# Editing a minibinder against ribosomal protein uS8c

The surface that the binder covered ran from a short loop, across the exposed face of a helix, to a second loop and the strand and helix that followed it. It belonged to small ribosomal subunit protein uS8c from the grasses (Poaceae), and the binder was a helical minibinder of 63 residues.

Target sequence: MGRRILNDALRTMVNADRRGKATALLQPISGVMVSFLNIMKHRGYIKSFEVIDPNRVGRINVELHGRIKDCKALTYRQDLRAKEIEQYRIRMLPTRQWGYVVITTPNGVLDHEEAIRQNVGGQVLGYFH

Starting binder sequence: QSFEELKREYIRLYREVKRQYKDSSDYEIIIGLLESGSYATSSEELERYIRILRRLLEAARSQ

Predicted complex (target, then binder):
């Protein structure tokens, strides 16, 4: 499973951000890692990221700005129907005002707000806040 | 053409592209990057994603 690889990469990024570093280099890359980072960028938790040498082993350079409190990928299976997403979010995130659950759905990897909007469920990939 | 109609078209096309390319490791990263369309805030931005997705479907059909 790529969940350990994803979780290790996310930990590397969070540790760099907590130390006040401007960037973090993540490897090896995967499609799900790109998808997770896309969401974090759109929600303002990272400044940007750049994929380097995607046709080979590949790397991702992430630009940081000190806004990540925690970020994890689940290493166990958690499936949600669309109607269950809100209750799961309330249970897992510390407040209603911030933080996102990331879900692998038939419509792509989405955060909980977009998954609810699109009315799709799936397997929880992780969360950040 | 409304923003909501474009969003529905984007979702339909993206889902189909994922299906057609599910076993293609060469396209995994690019398809991941195209997920940004779910968070597009303007019709112009959505139209750019839709254009790329249509090209990918045309390429799959040509094979």
């Amino acid at each position: 499973m790529g969940r350990r690889i994803l979780n290790d990469a996310l930990r590397t990024m969070v540790n760099a951000d907590r130390r006040g570093k401007a960037t973090a280099l993540l490897q090896p890359i995967s499609g799900v890692m790109v998808s997770f980072l896309n969401i974090m960028k759109h929600r303002g938790y990272i400044k940007s990221f750049e994929v380097i040498d995607p046709n080979r082993v590949g790397r991702i350079n992430v630009e940081l700005h000190g806004r990540i409190k925690d970020c994890k990928a689940l290493t166990y299976r958690q499936d949600l129907r669309a109607k269950e997403i809100e209750q799961y979010r309330i249970r897992m995130l510390p407040t209603r005002q911030w933080g996102y659950v990331v879900i692998t759905t038939p419509n792509g990897v989405l955060d909980h707000e977009e998954a609810i909007r699109q009315n799709v469920g799936g397997q929880v990939l992780g969360y950040f806040h | 053409q409304s923003f909501e109609e474009l969003k529905r078209e984007y979702i339909r096309l993206y889902r189909e592209v994922k299906r057609q390319y599910k076993d293609s490791s060469d396209y995994e990263i690019i398809i991941g990057l195209l997920e940004s369309g779910s968070y597009a805030t303007s019709s112009e931005e959505l139209e750019r994603y839709i254009r790329i997705l249509r090209r990918l479907l045309e390429a799959a059909r040509s094979q």

All structures and binding outcomes here were predicted by computer, not measured.

In the starting design, the binder's second helix lay along the site, with its I29 and L33 against a hydrophobic patch around target V34, its E35 beside target S35 and V109, and its Y39 against target H42. From the binder's first helix, K7 reached target E114, while I11, Y14 and R15 gathered around target N107. A script chose the edits and applied them to the best design so far.

## Trial 1: K7→Q

What K7→Q did, basically, was reduce predicted binding. On the binder's first helix, K7 had formed a salt bridge with target E114, despite lying near the positive charge of target R117. The variant could not be placed reliably, so its contacts were unknown. Neutral glutamine removes both the attraction and the repulsion, and the result suggested that the attraction mattered more. The starting design was kept.

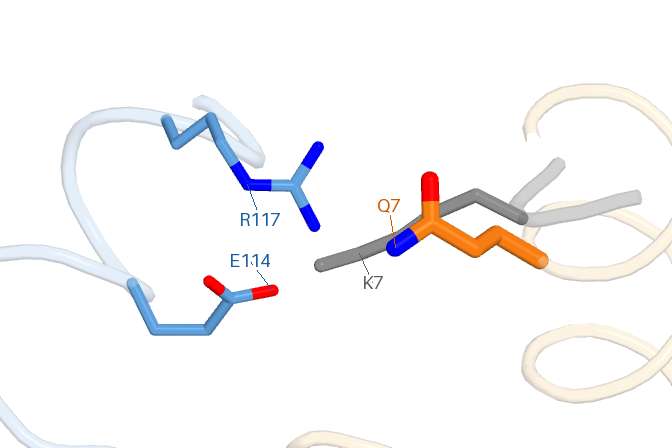
Binder edit K7→Q near target E114 and R117, with the old side chain in gray, the new one in orange and target residues in blue. The close-ups each come from a single predicted structure, whose polar contacts are dashed; the description keeps to bonds found in a majority of the models.

## Trial 2: E28→H + L33→R

Carrying E28→H + L33→R, the binder was predicted to bind far more weakly than the starting design. On its second helix, E28 had rested on target G31 and hydrogen-bonded to that residue's backbone, while L33 had lain against target V34 and F49. No dependable arrangement emerged for the variant. Arginine's charge may have suited the hydrophobic patch poorly, but the effects of the two edits could not be separated. Both were dropped.

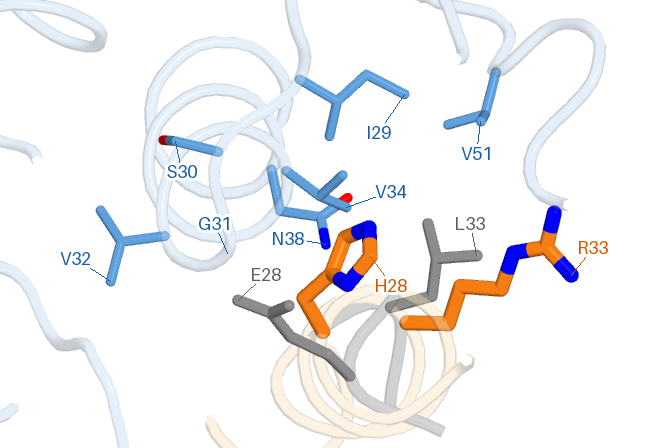
Binder edits E28→H + L33→R, with target residues including G31, V34 and N38.

## Trial 3: I29→Y

By the prediction, I29→Y left the binder holding the target much less tightly. Binder I29 had nestled among target I29, S30, V34 and V51, and with tyrosine there the binder's position became uncertain. A long, rigid ring with a polar tip plausibly fitted this spot less well than a compact aliphatic group. Isoleucine stayed.

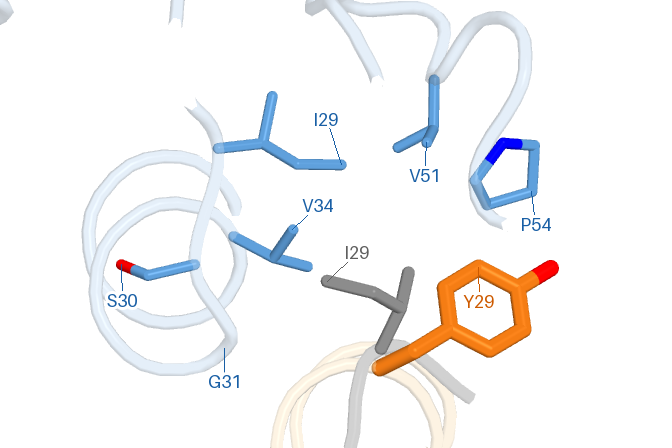
Binder edit I29→Y, laid onto the earlier design's pose, near target I29, S30, V34 and V51.

## Trial 4: G32→Q

G32→Q brought a large predicted impairment. Binder G32, in the middle of the second helix's contact face, had hydrogen-bonded through its backbone to target N38. Glycine lets a helix approach another surface very closely, so glutamine probably took up room that was not available, although the modelled complex was too uncertain to show this. The edit was discarded.

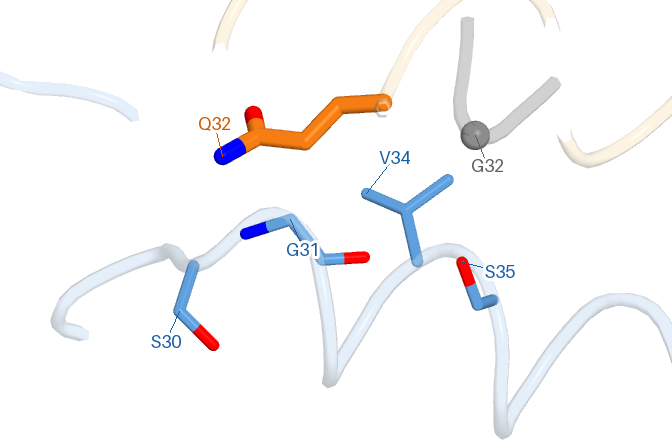
Binder edit G32→Q beside target S30, G31, V34 and S35.

## Trial 5: I31→L

What I31→L did was boost predicted binding. Neither isoleucine nor leucine kept up a contact with the target from this second-helix position, so the contacts did not explain the gain. Leucine generally favors helices more than β-branched isoleucine does, and it may have steadied the binder's own fold. The variant became the best design so far.

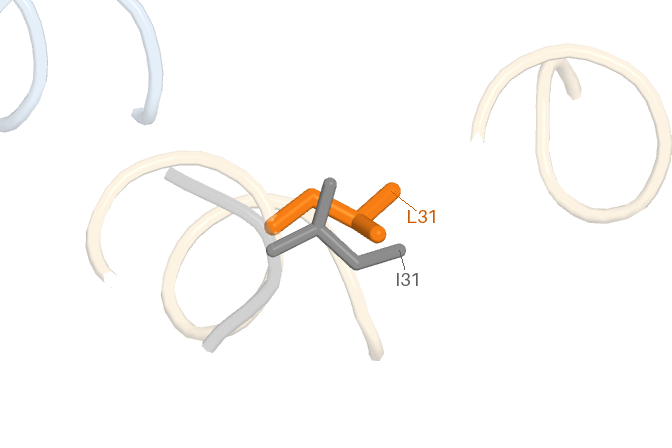
Binder edit I31→L, with no target residue close enough to be drawn.

## Trial 6: I29→R + S38→L

With I29→R + S38→L, the binder was greatly impaired in computed binding relative to the best design so far. Binder I29 had occupied the patch around target I29 and V34, and binder S38, further along the same helix, had touched target E114. The new contacts could not be assigned with confidence. Putting a charge on a largely nonpolar patch was a plausible cause, though the leucine could also have contributed. Neither edit was kept.

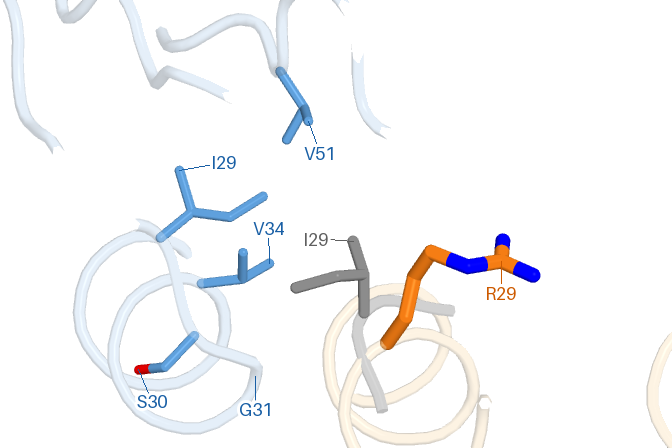
Binder edit I29→R near target I29, S30, G31, V34 and V51.

## Trial 7: Y39→A

Y39→A was expected to leave the binder bound much more loosely. Binder Y39 had spread across target I39, H42, D111 and E114 and made a hydrogen bond to the backbone of D111. The alanine variant found no clear position on the target. A methyl group offers neither the ring's broad surface nor its hydroxyl, which likely accounted for the loss. Tyrosine was retained.

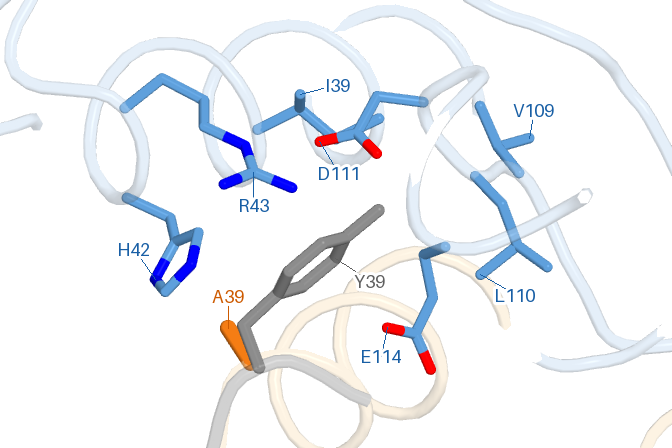
Binder edit Y39→A, laid onto the earlier design's pose, near target I39, H42, D111 and E114.

## Trial 8: S38→Q

S38→Q gave a large predicted improvement. Where binder S38 had only leaned on target E114, glutamine hydrogen-bonded to target Q118 and the backbone of target N107, and lay against target L110. Its greater length and its amide, which can both donate and accept hydrogen bonds, appeared to reach partners that serine could not.

Elsewhere, binder R15 gained contact with target P106. Binder Y14 and L33 lost their packing against target N107 and F49, respectively, and binder S36 lost a hydrogen bond to target N38. The edit was carried forward with I31→L.

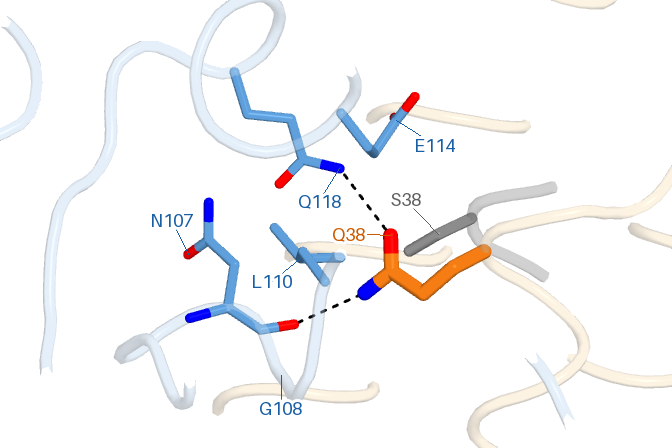
Binder edit S38→Q among target N107, G108, L110, E114 and Q118.

## Trial 9: G32→I

In essence, G32→I cut predicted binding sharply. The backbone of binder G32 had still been bonded to target N38, whereas the variant yielded no trustworthy complex. A nonpolar side chain had now fared as poorly as polar glutamine, which pointed to lack of space as the shared problem. The best design so far stood.

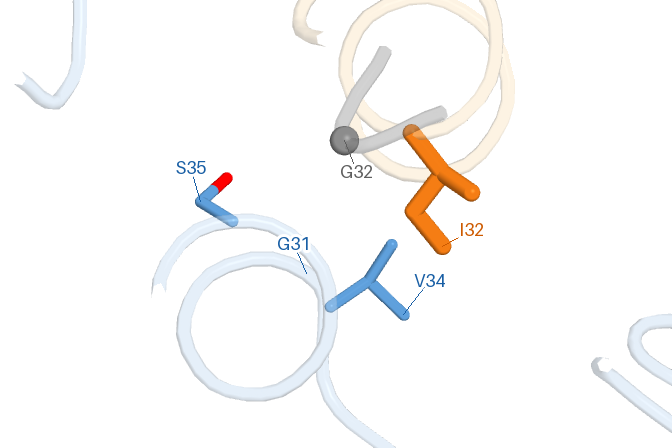
Binder edit G32→I beside target G31, V34 and S35.

## Trial 10: Y14→E + E35→F

Carrying Y14→E + E35→F, the binder fell far below the best design so far in predicted binding. On its first helix, Y14 had only grazed target N107 and G108. On its second, E35 had hydrogen-bonded to target S35 and the backbone of target V109 while resting on target G108 and V109. How the variant sat was unresolved. The phenyl ring may have been too bulky, or losing tyrosine may have disturbed the binder itself. Both edits were set aside.

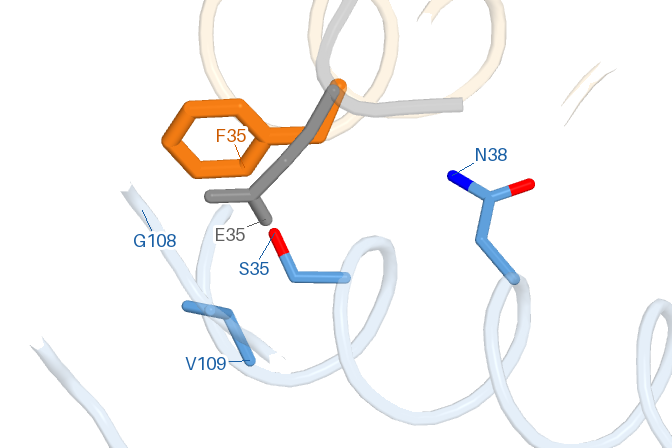
Binder edit E35→F near target S35, N38, G108 and V109.

## Trial 11: E28→I + S36→D

As modelled, E28→I + S36→D left the binder gripping the target much less tightly. Binder E28 had touched target S30 and G31, with a hydrogen bond to the G31 backbone, and binder S36 had made glancing contact with target N38. No reliable contacts could be read from the variant. Both replacements are common choices elsewhere in proteins, but here aspartate may have brought an unpaired charge close to the target; its share of the loss was unknown. Neither edit went forward.

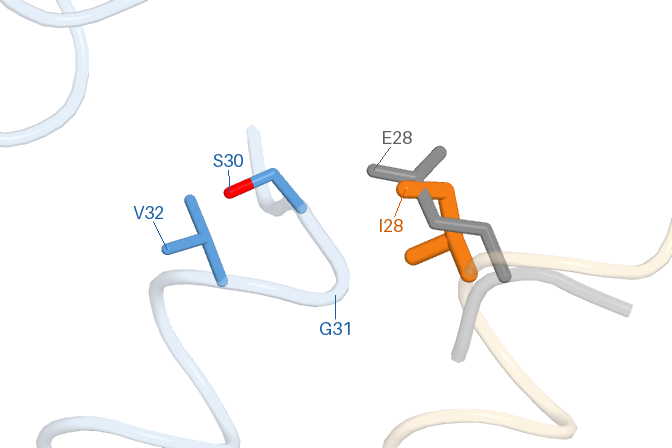
Binder edit E28→I, laid onto the earlier design's pose, near target S30, G31 and V32.

## Trial 12: E35→H + Q38→N

For E35→H + Q38→N, the prediction was a large impairment. Binder H35 sat against target S35, I39 and V109 without glutamate's hydrogen bonds, while binder N38 kept glutamine's links to target N107, L110 and Q118.

At one end of the site, binder E28 lost its hold on target G31 and binder I29 left target S30. Toward the other, binder E4 gained a salt bridge with target R117, binder Y14 regained target N107, and binder Y39 gained a hydrogen bond to target D111. These exchanges did not clearly explain so large a drop. Accommodating a ring at one position and a shorter amide at the other may have strained the fit. The pair was rejected.

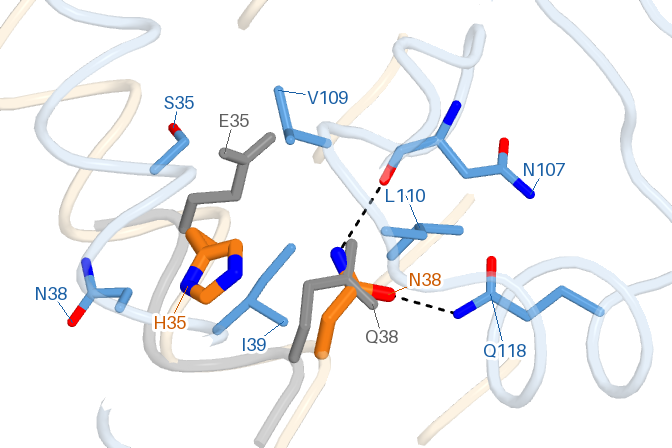
Binder edits E35→H + Q38→N, with target residues including S35, I39, N107, V109, L110 and Q118.

## Trial 13: K18→R + E35→L

What K18→R + E35→L did was strengthen predicted binding. On the binder's first helix, K18 had made no lasting contact, but arginine hydrogen-bonded to target T104 and the backbone of target T105 and rested on target G108. Its guanidinium group offers several donors, a good match for an exposed loop. Binder L35 gave up glutamate's hydrogen bonds and fitted against target S35, I39 and V109, the last two being natural partners for an aliphatic side chain.

Binder E28 lost its contacts with target S30 and G31. Meanwhile, binder L33 returned to target F49, and both its backbone and binder S36 hydrogen-bonded to target N38. Neither edit could be credited alone, and both joined the best design so far.

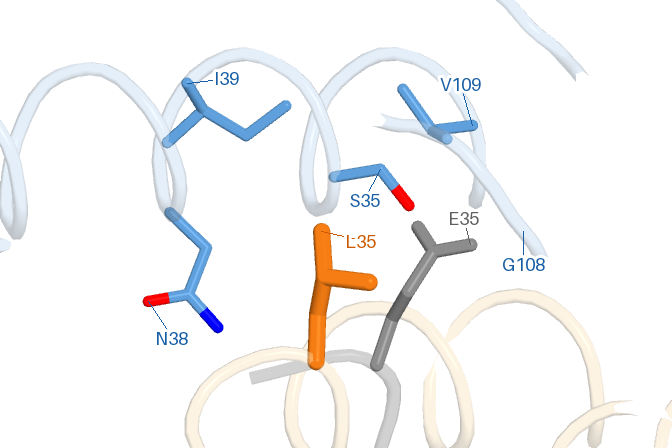
Binder edit E35→L among target S35, N38, I39, G108 and V109.

## Trial 14: G32→I

With G32→I, the binder was severely impaired in predicted binding compared with the updated best design so far. Binder G32 had retained its backbone bond to target N38, and the isoleucine variant again could not be positioned with confidence. The intervening edits had apparently opened no room here, and glycine remained.

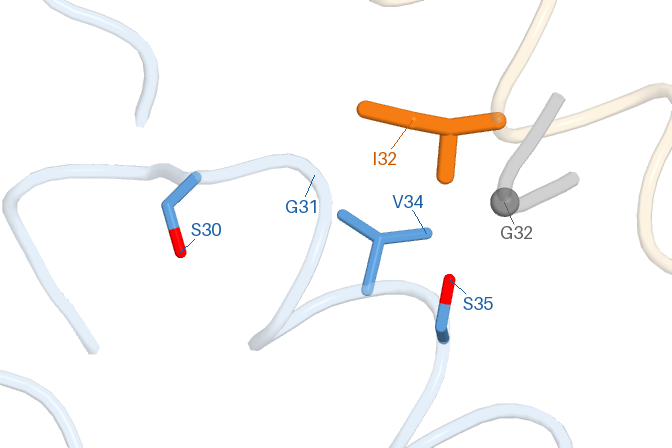
Binder edit G32→I beside target S30, G31, V34 and S35.

## Trial 15: I29→Y

I29→Y was predicted to leave the binder attached far less tightly. By now binder I29 touched only target I29, yet replacing it still left the complex poorly defined. A short list of contacts evidently did not mean that a position could accept a larger residue. The edit was dropped.

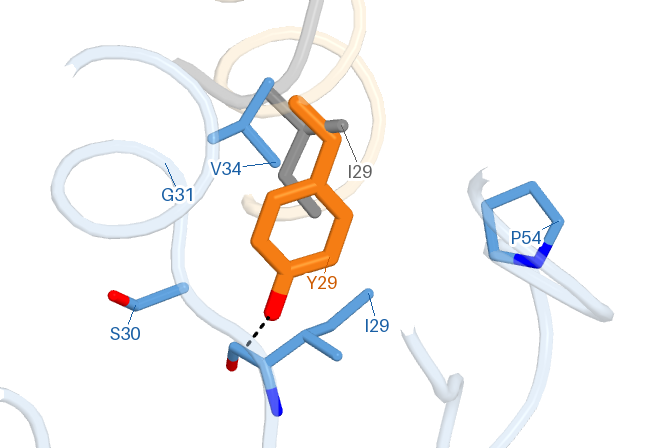
Binder edit I29→Y near target I29, S30, G31, V34 and P54.

## Trial 16: L35→T

L35→T produced a predicted impairment. Threonine made a hydrogen bond to target N38 but lost leucine's packing against target S35, I39 and V109. Binder E28 regained contact with target G31, as did binder I29 with target S30 and V34. These gains seemingly did not make up for the nonpolar contact that the shorter side chain gave away, and leucine was kept.

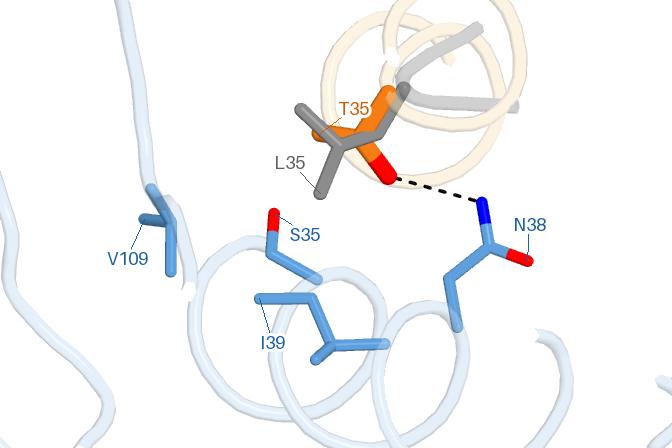
Binder edit L35→T near target S35, N38, I39 and V109.

## Trial 17: I29→K + G32→A

The effect of I29→K + G32→A was to reduce computed binding greatly. Binder I29 had met target I29, and the backbone of binder G32 had bonded to target N38; the variant had no well-defined placement. Lysine's charge and alanine's added methyl were both plausible causes, so this trial did not show whether alanine alone would fit. Neither edit was adopted.

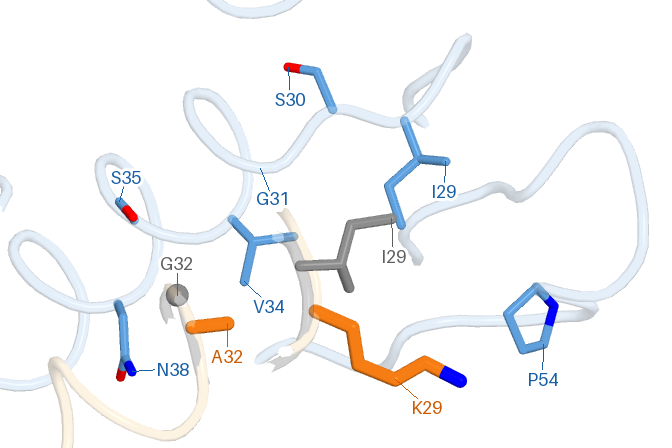
Binder edits I29→K + G32→A, laid onto the earlier design's pose, near target I29, G31, V34, S35 and N38.

## Trial 18: Y39→S

Carrying Y39→S, the binder was far weaker in predicted binding than the best design so far. Binder Y39 had lain against target H42 and hydrogen-bonded to target D111, and without it the binding arrangement was in doubt. Serine kept a hydroxyl but fared poorly, as alanine had, suggesting that the ring's reach and surface were what counted. Tyrosine stayed.

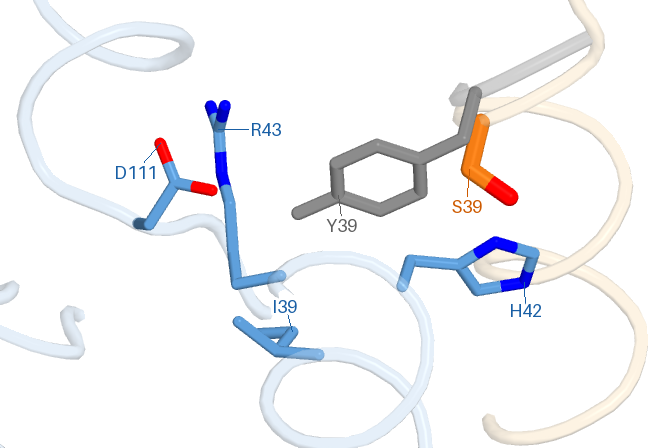
Binder edit Y39→S, laid onto the earlier design's pose, near target I39, H42, R43 and D111.

## The final design: K18→R + I31→L + E35→L + S38→Q

The best design overall came from trial 13. It was predicted to bind far better than the starting design, and its interface was modelled with confidence.

Final binder sequence: QSFEELKREYIRLYREVRRQYKDSSDYEIILGLLLSGQYATSSEELERYIRILRRLLEAARSQ

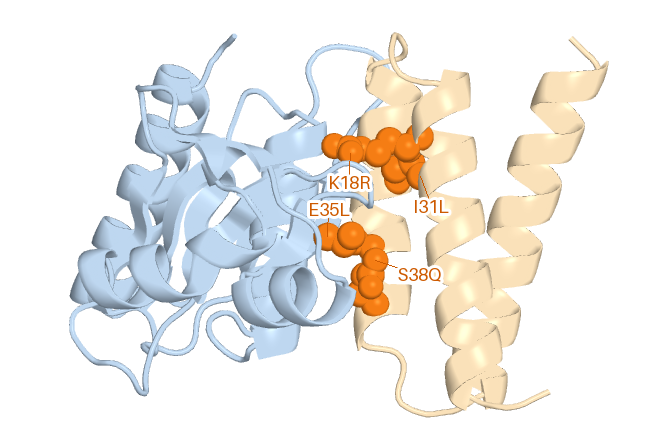
The whole final complex, with the target in pale blue, the binder in pale orange and the side chains that differ from the start as orange spheres.

## What this target wants from a binder

The predictions favored a closely seated second helix, with glycine at binder position 32 next to target N38 and aliphatic side chains around it: I29 on target I29, L33 on target V34 and F49, and L35 on target I39 and V109. Further along, they favored glutamine at binder position 38, reaching target L110 and Q118, and tyrosine at 39, spanning target H42 and D111. Leucine at binder position 31 helped without steady contact.

On the first helix, the favored design paired K7 with target E114 and set I11, Y14, R15 and R18 against the target stretch from T104 to G108. Binder R18 was only ever introduced together with L35, so its own contribution remained uncertain.

The clearest things to avoid, by these predictions, were bulk at binder position 32, tyrosine at 29, small residues at 39, threonine in place of leucine at 35, and loss of the positive charge at 7. Positive charges at 29 or 33 and rings at 35 also appeared in much poorer designs, though only alongside other edits.